# Mutating a minibinder against a DinB-like protein

The target is a DinB-like domain-containing protein from Bacteroidota.

Target sequence: METTFQIWDTSRRIYLNFLDTYSLEQLNKVPEGFSNNLIWNIAHVIVSQQKLVYTLSGLPVNISQQMIEKYQNGTKPQEFVSNEEVLEIKKMLFSTLEKTMLDFNAGIFNTFNPYQTKTGFHIANLQNAFEFNNYHEGIHLGIMMQIKKFV

Starting binder: MDDDDDDDDDDDEDDEELEVLSEAMSYLLRARRFLSRIMFQLFSASNKSGGESAKKFLKAAQMVKEMAEVIDKAADVASAMRKEIKKR

Predicted structure:
Amino acid sequence: METTFQIWDTSRRIYLNFLDTYSLEQLNKVPEGFSNNLIWNIAHVIVSQQKLVYTLSGLPVNISQQMIEKYQNGTKPQEFVSNEEVLEIKKMLFSTLEKTMLDFNAGIFNTFNPYQTKTGFHIANLQNAFEFNNYHEGIHLGIMMQIKKFV
Amino acid sequence: MDDDDDDDDDDDEDDEELEVLSEAMSYLLRARRFLSRIMFQLFSASNKSGGESAKKFLKAAQMVKEMAEVIDKAADVASAMRKEIKKR
Repeated sequence: METTFQIWDTSRRIYLNFLDTYSLEQLNKVPEGFSNNLIWNIAHVIVSQQKLVYTLSGLPVNISQQMIEKYQNGTKPQEFVSNEEVLEIKKMLFSTLEKTMLDFNAGIFNTFNPYQTKTGFHIANLQNAFEFNNYHEGIHLGIMMQIKKFV
Repeated sequence: MDDDDDDDDDDDEDDEELEVLSEAMSYLLRARRFLSRIMFQLFSASNKSGGESAKKFLKAAQMVKEMAEVIDKAADVASAMRKEIKKR
């Protein structure tokens, strides 16, 4: 698990750098040919991690229902995301990682509900959820690396 | 006509207040990021340790988390003050 957590910590720091680098307008821009923007991808990986680790463990997530509804799989940008919401998302990049690491060390993840992704991944246990989360954050980082060329 | 120099001074002071608040918010966010890095290192140290050492590292991480929460609240206050001044 140590390497898995080191990769995840690094991933979140790379994501944070996007929020530090791009303006509010750039974060919100949906370039021609894309279905979403930088801020959506960042918020989306936060929501996805909470579902993979907490929801599949039968535990409540540490984010609002509004956050889930706006950024879960199958959504797209509909409203301009304010500077205040970007700051909240920036805080969530850290706080969800920190809360998850505290909870992991506290041993609260006692059960897991296996999940089969539409793309063919079988997430059978908590370790698989952390591994898949790293893969998933990598996918959205790749998307953001293309979006940033056009903002 | 009651054309008071205090109106011009108030506008200059608002610009200075906005600059100070933006700088403070920048430093609060930088500090918050350092606390996150510290917490991760303490979590890692706890995972690599056993017994009493592991408990001490986790306790230290919890204390750093509490500091981080205070910084988040301070940043929220600064953000709210900026919004208030911009509405003037």

All structures and binding outcomes here are computed predictions, not measurements.

## Step 1: Arg33Lys, Phe40Leu, Phe43Tyr, Asn47Gln

The model suggests that these mutations lower affinity. In the starting design, our first template, Arg33 pairs with target Asp20, Phe40 lies against target Phe5, Gln6 and Asp9, and Phe43 covers target Met101 and Leu102. The variant cannot be placed reliably, so its contacts cannot tell us which mutation hurts.

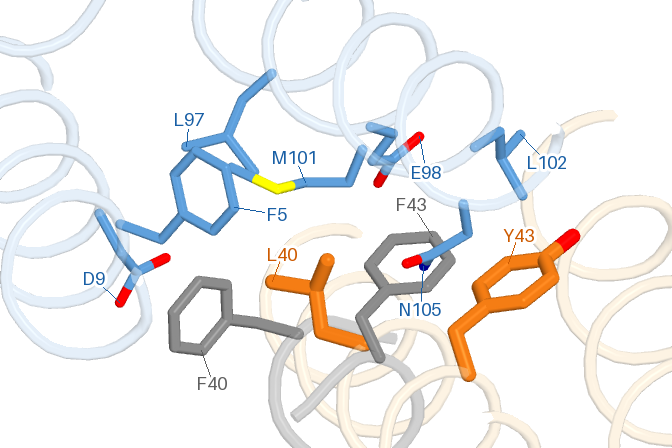
Phe40Leu and Phe43Tyr near target Phe5, Asp9, Met101 and Leu102, with old side chains gray, new ones orange and target residues blue. In every panel, a dashed line is a polar contact in that particular model; a bond that most other predictions lack is treated as absent in the text.

## Step 2: Leu29Val, Phe40Ile, Phe43Lys, Lys65Ile

This binder is predicted to stick less well than the template, again with no trustworthy binding geometry. Both sets replace the same phenylalanines on helix 1, suggesting that those rings matter. A charged lysine would also be a poor partner for target Met101 and Leu102.

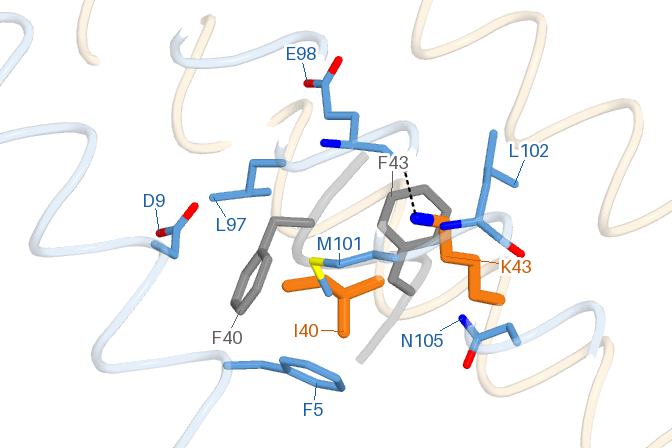
Phe43Lys and Phe40Ile with target Phe5, Asp9, Met101 and Leu102.

## Step 3: Asp14Val, Ser79Val, Lys83Gln

The modelled grip neither tightens nor loosens. Binder position 14 stays clear of the target, and Val79 on helix 2 only grazes target Glu84 and Leu87. Gln83 adds a hydrogen bond to target Glu84, apparently worth little.

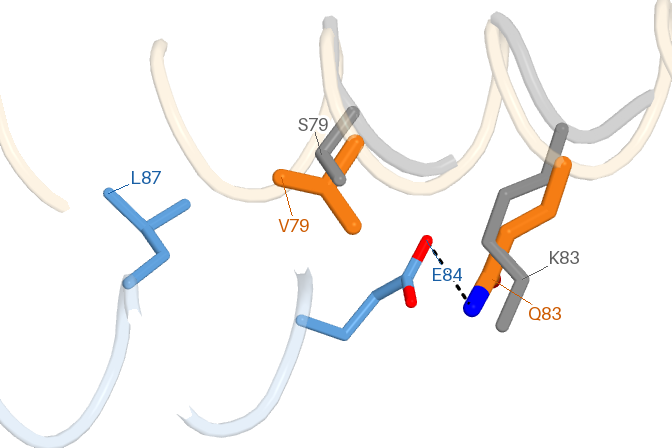
Ser79Val and Lys83Gln with target Glu84 and Leu87.

## Step 4: Lys48Arg

Lys48Arg is expected to leave affinity intact. The binder's lysine already rests against target Glu2, and arginine turns that contact into a salt bridge. Exchanging one positive side chain for another probably changes little here.

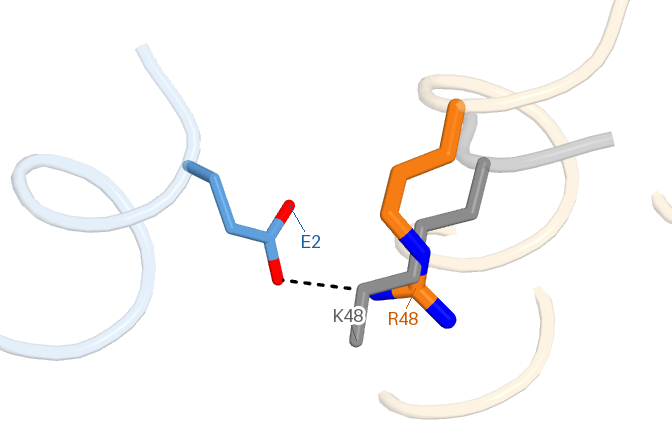
Lys48Arg beside target Glu2.

## Step 5: Arg33Val, Arg37Ser, Ala45Glu

Predicted binding holds steady. Binder Val33 gives up the salt bridge to target Asp20 but touches target Leu16 and Phe94. Binder Ser37 replaces a positive charge close to target Arg13 with a hydrogen bond to it, while position 45 makes no lasting contact. Gains and losses may cancel.

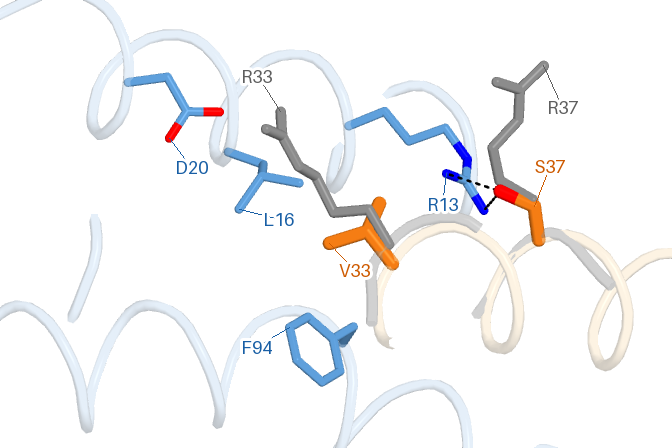
Arg33Val and Arg37Ser with target Arg13, Leu16, Asp20 and Phe94.

## Step 6: Arg37Ser, Asn47Gly

The model leaves affinity about where it was. Binder Ser37 again hydrogen-bonds to target Arg13, and glycine removes Asn47's faint contact with target Met101 and Asn105. The asparagine seems to contribute little.

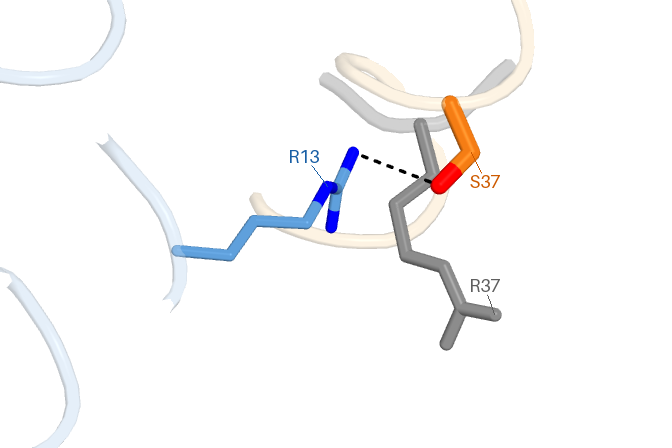
Arg37Ser beside target Arg13.

## Step 7: Asn47Arg

The binder bearing Asn47Arg is predicted to stick better, and becomes the template. Where asparagine hardly reaches the target from helix 1, arginine forms a salt bridge with target Glu2, lies against Phe5, Phe104 and Asn105, and hydrogen-bonds to Asn105. Its length and positive tip likely suit a site with both aromatic rings and an acid.

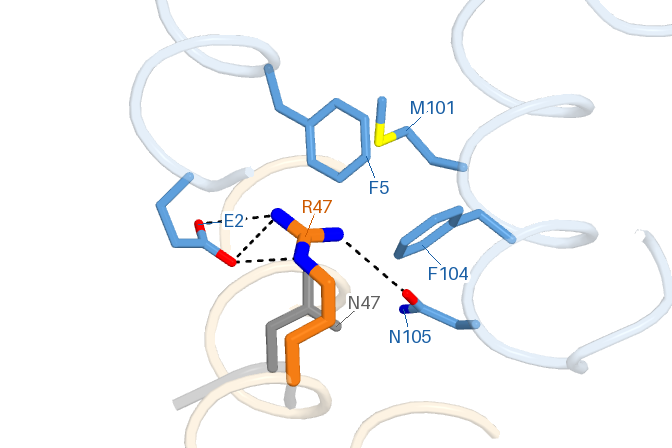
Asn47Arg among target Glu2, Phe5, Met101, Phe104 and Asn105.

## Step 8: Leu29Lys, Phe43Tyr

The computed grip loosens. Binder Leu29 rests against target Lys90; lysine gains a salt bridge to target Asp20 but brings like charges together at Lys90. Binder Tyr43 keeps the phenylalanine's contacts, and binder Lys65 leaves target Leu102. Repulsion is a plausible cause, though the added hydroxyl could also cost something.

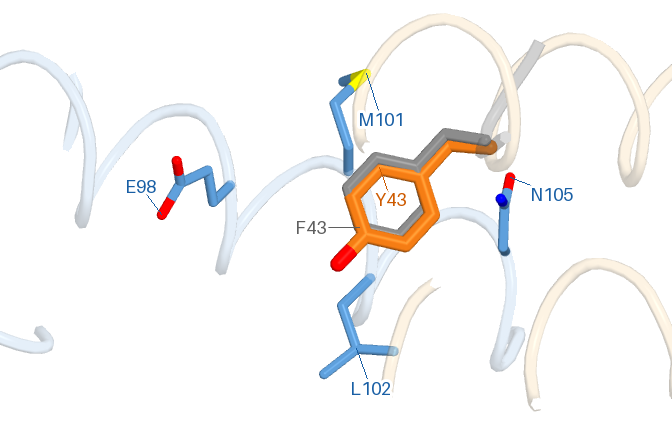
Phe43Tyr with target Glu98, Met101, Leu102 and Asn105.

## Step 9: Lys65Pro

Lys65Pro is expected to lower affinity. The lysine on helix 2 leans on target Leu102, which proline scarcely reaches. The binder shifts, losing contacts with target Lys90, Phe94 and Glu98 while gaining hydrogen bonds to Asp9 and Arg13. Proline lacks a backbone NH and probably disturbs the helix.

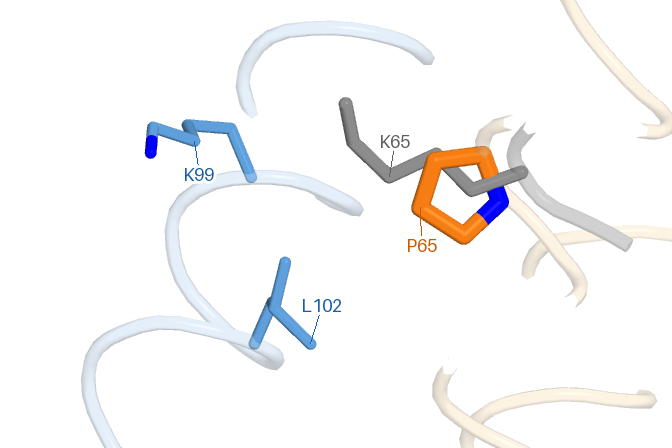
Lys65Pro with target Lys99 and Leu102.

## Step 10: Met39Phe, Glu66Ala

Predicted binding improves greatly, and both mutations enter the template. Binder Met39 lies against target Glu98, whereas phenylalanine also covers Met101 and Leu102. Nearby, binder Ser36 swaps its hydrogen bond from target Glu98 to Arg13. Binder position 66 has no lasting contact either way, so fuller hydrophobic burial by the ring is the likelier explanation, although it is not tested alone.

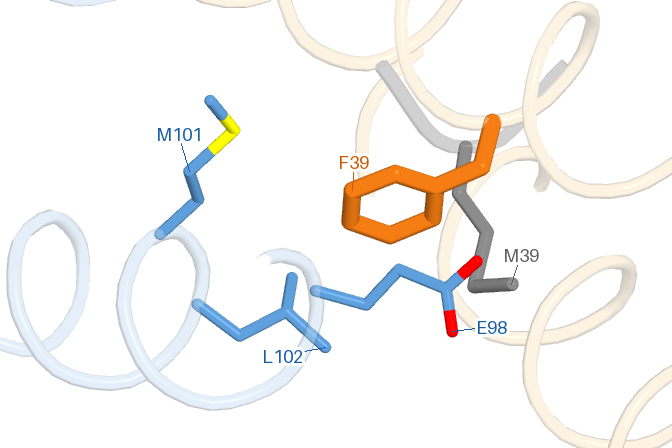
Met39Phe against target Glu98, Met101 and Leu102.

## Step 11: Asp5Glu, Arg37Ser

The model suggests no real change in affinity. Binder position 5 stays off the interface. Serine at 37 removes the like charge beside target Arg13 but also most of the arginine's packing there, possibly an even trade.

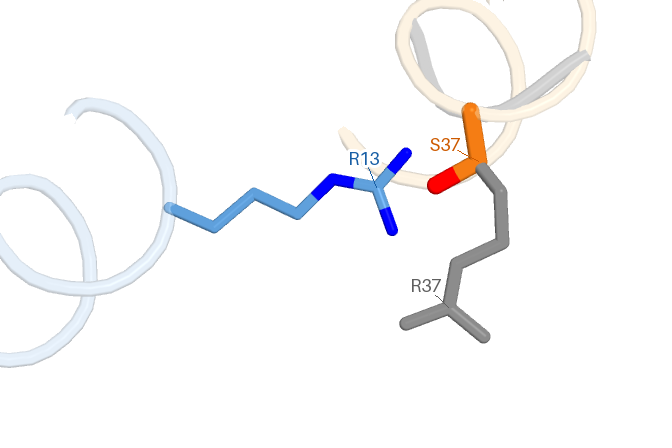
Arg37Ser next to target Arg13.

## Step 12: Leu29Met, Arg37Ser, Lys83Gln

This binder is predicted to stick better and takes over as the template. Its Met29 keeps leucine's contacts with target Leu87 and Lys90, Ser37 hydrogen-bonds to target Arg13, and Gln83 settles against target Glu84. The latter two mutations appear in earlier neutral sets, but on other templates, so we cannot simply credit the methionine.

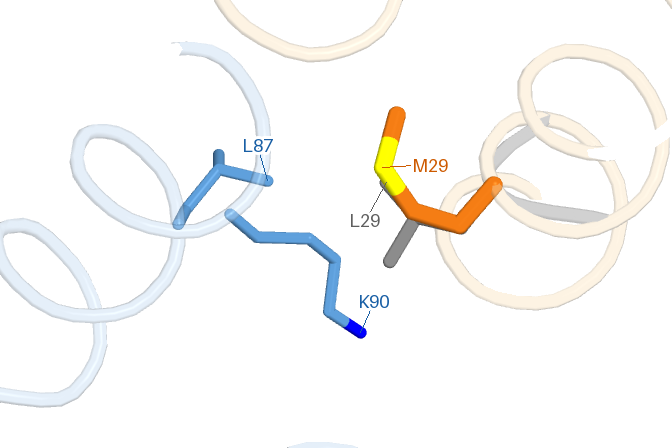
Leu29Met with target Leu87 and Lys90.

## Step 13: Arg82Lys

The modelled grip stays about the same. Neither side chain at this helix 2 position holds a steady contact with the target, and the charge is conserved. The template keeps arginine.

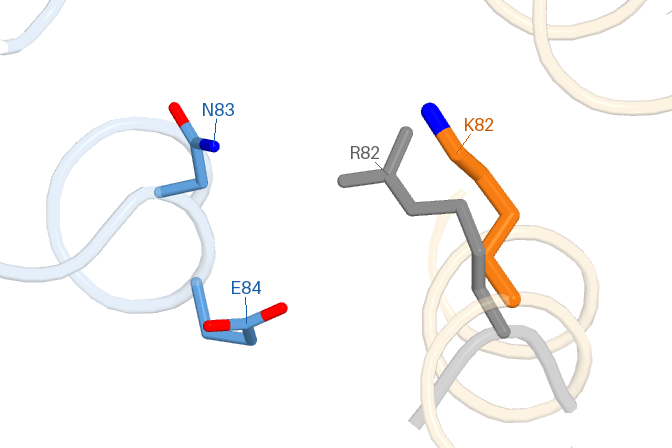
Arg82Lys near target Asn83 and Glu84.

## Step 14: Lys65Phe

Lys65Phe is expected to preserve affinity. The binder's lysine now lies along target Glu98, Lys99 and Leu102, with a salt bridge to Glu98. Phenylalanine covers the same residues without the bridge, suggesting that packing can stand in for the charge pair.

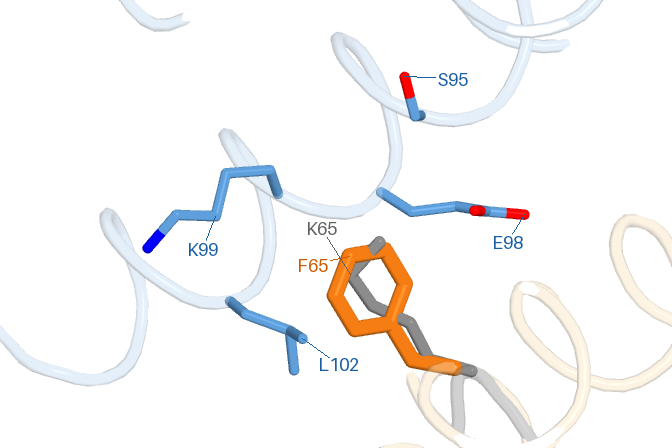
Lys65Phe with target Glu98, Lys99 and Leu102.

## Step 15: Phe39Asn, Lys65Arg, Arg82Glu, Gln83Met

Predicted binding deteriorates. Small, polar Asn39 loses the ring's contacts with target Met101 and Leu102. Binder Arg65 keeps the bridge to target Glu98 but also leaves Leu102, as does binder Phe43. Binder positions 82 and 83 keep their previous contact patterns, so uncovering the hydrophobic patch is the likeliest cause.

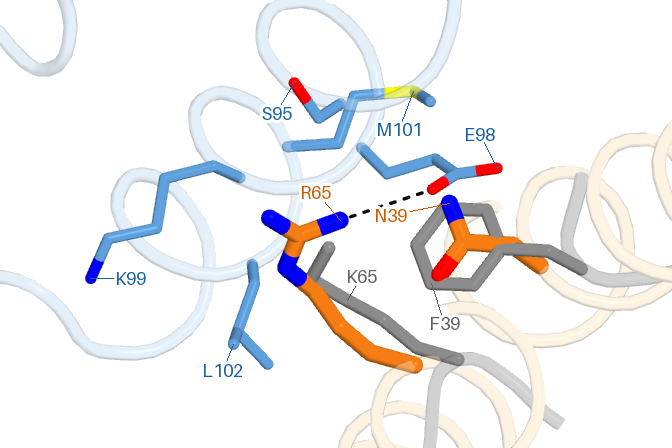
Lys65Arg and Phe39Asn with target Glu98, Lys99, Met101 and Leu102.

## Step 16: Arg32Asn, Arg33Leu, Ala75Leu

The model suggests lower affinity than the template's. Binder Arg32 lies on target Phe94 and pairs with Glu98, and asparagine does neither. Binder Leu33 trades polar bonds to target Asn17 and Asp20 for contact with Phe94, while Leu75 reaches target Leu87 and Lys91. Since losing Arg33 is tolerated in step 5, Arg32 is the main suspect.

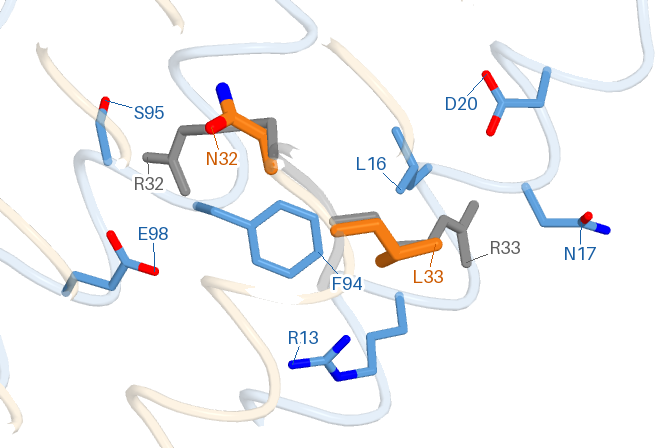
Arg33Leu and Arg32Asn with target Leu16, Asn17, Asp20, Phe94 and Glu98.

## Step 17: Arg33Val, Lys65Phe, Ala75Met, Ala78Leu

The binder bearing these mutations is predicted to stick better, and all are kept. Its Val33 retains contact with target Leu16 without arginine's polar bonds, and Phe65 behaves as in step 14. Met75 lies against target Leu87 and Lys91, where alanine only brushes Leu87. Binder Leu78 makes no lasting contact, and binder Arg82 gains a salt bridge to target Glu84. The added packing on helix 2 may help, but the gain belongs to the set.

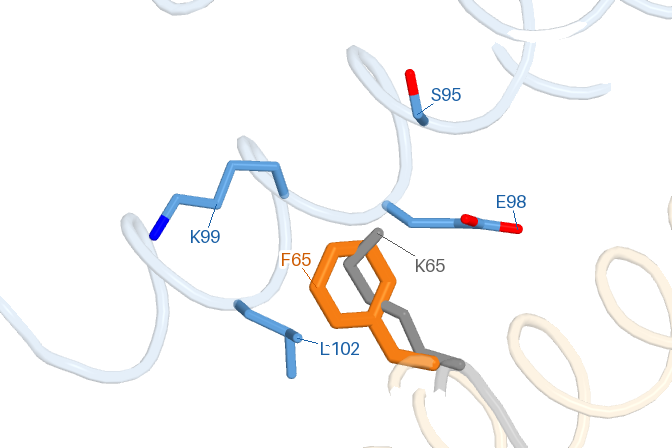
Lys65Phe alongside target Ser95, Glu98, Lys99 and Leu102.

## What the predictions favor

The best design combines the mutations from steps 7, 10, 12 and 17. Its modelled interface is confident, and it is predicted to bind far better than the start.

Final binder: MDDDDDDDDDDDEDDEELEVLSEAMSYLMRARVFLSSIFFQLFSASRKSGGESAKKFLKAAQMVFAMAEVIDKAMDVLSAMRQEIKKR

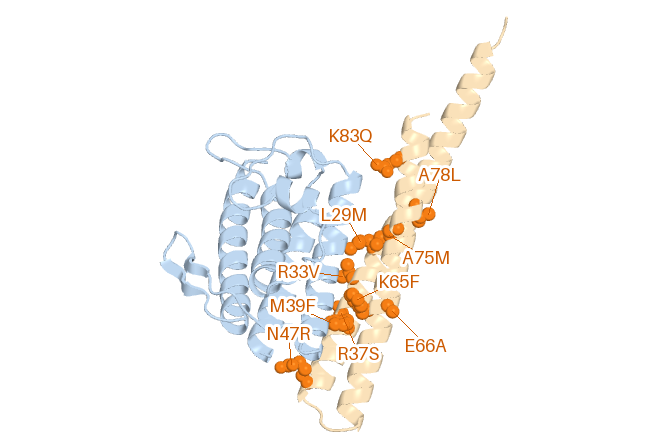
The whole final complex, with the target pale blue, the binder pale orange and side chains that differ from the start as orange spheres.

The predictions favor an aromatic center: binder Phe39, Phe40 and Phe43 over target Phe5, Met101 and Leu102. Binder position 65 borders this patch and accepts lysine or phenylalanine.

Around that center, they favor long positive side chains facing target acids. Binder Arg47, which pairs with target Glu2, is the only mutation predicted to help on its own, and binder Arg32, paired with target Glu98, looks worth keeping. The best design also has nonpolar binder residues at 29, 33 and 75, against target Lys90, Leu16 and Leu87 respectively, and a small polar Ser37 facing target Arg13, though their individual value is uncertain.

The models argue against proline at binder position 65 and, less directly, against replacing the central phenylalanines, shortening Arg32, or placing lysine at 29 beside target Lys90. An extra salt bridge or hydrogen bond is often not enough to improve predicted binding.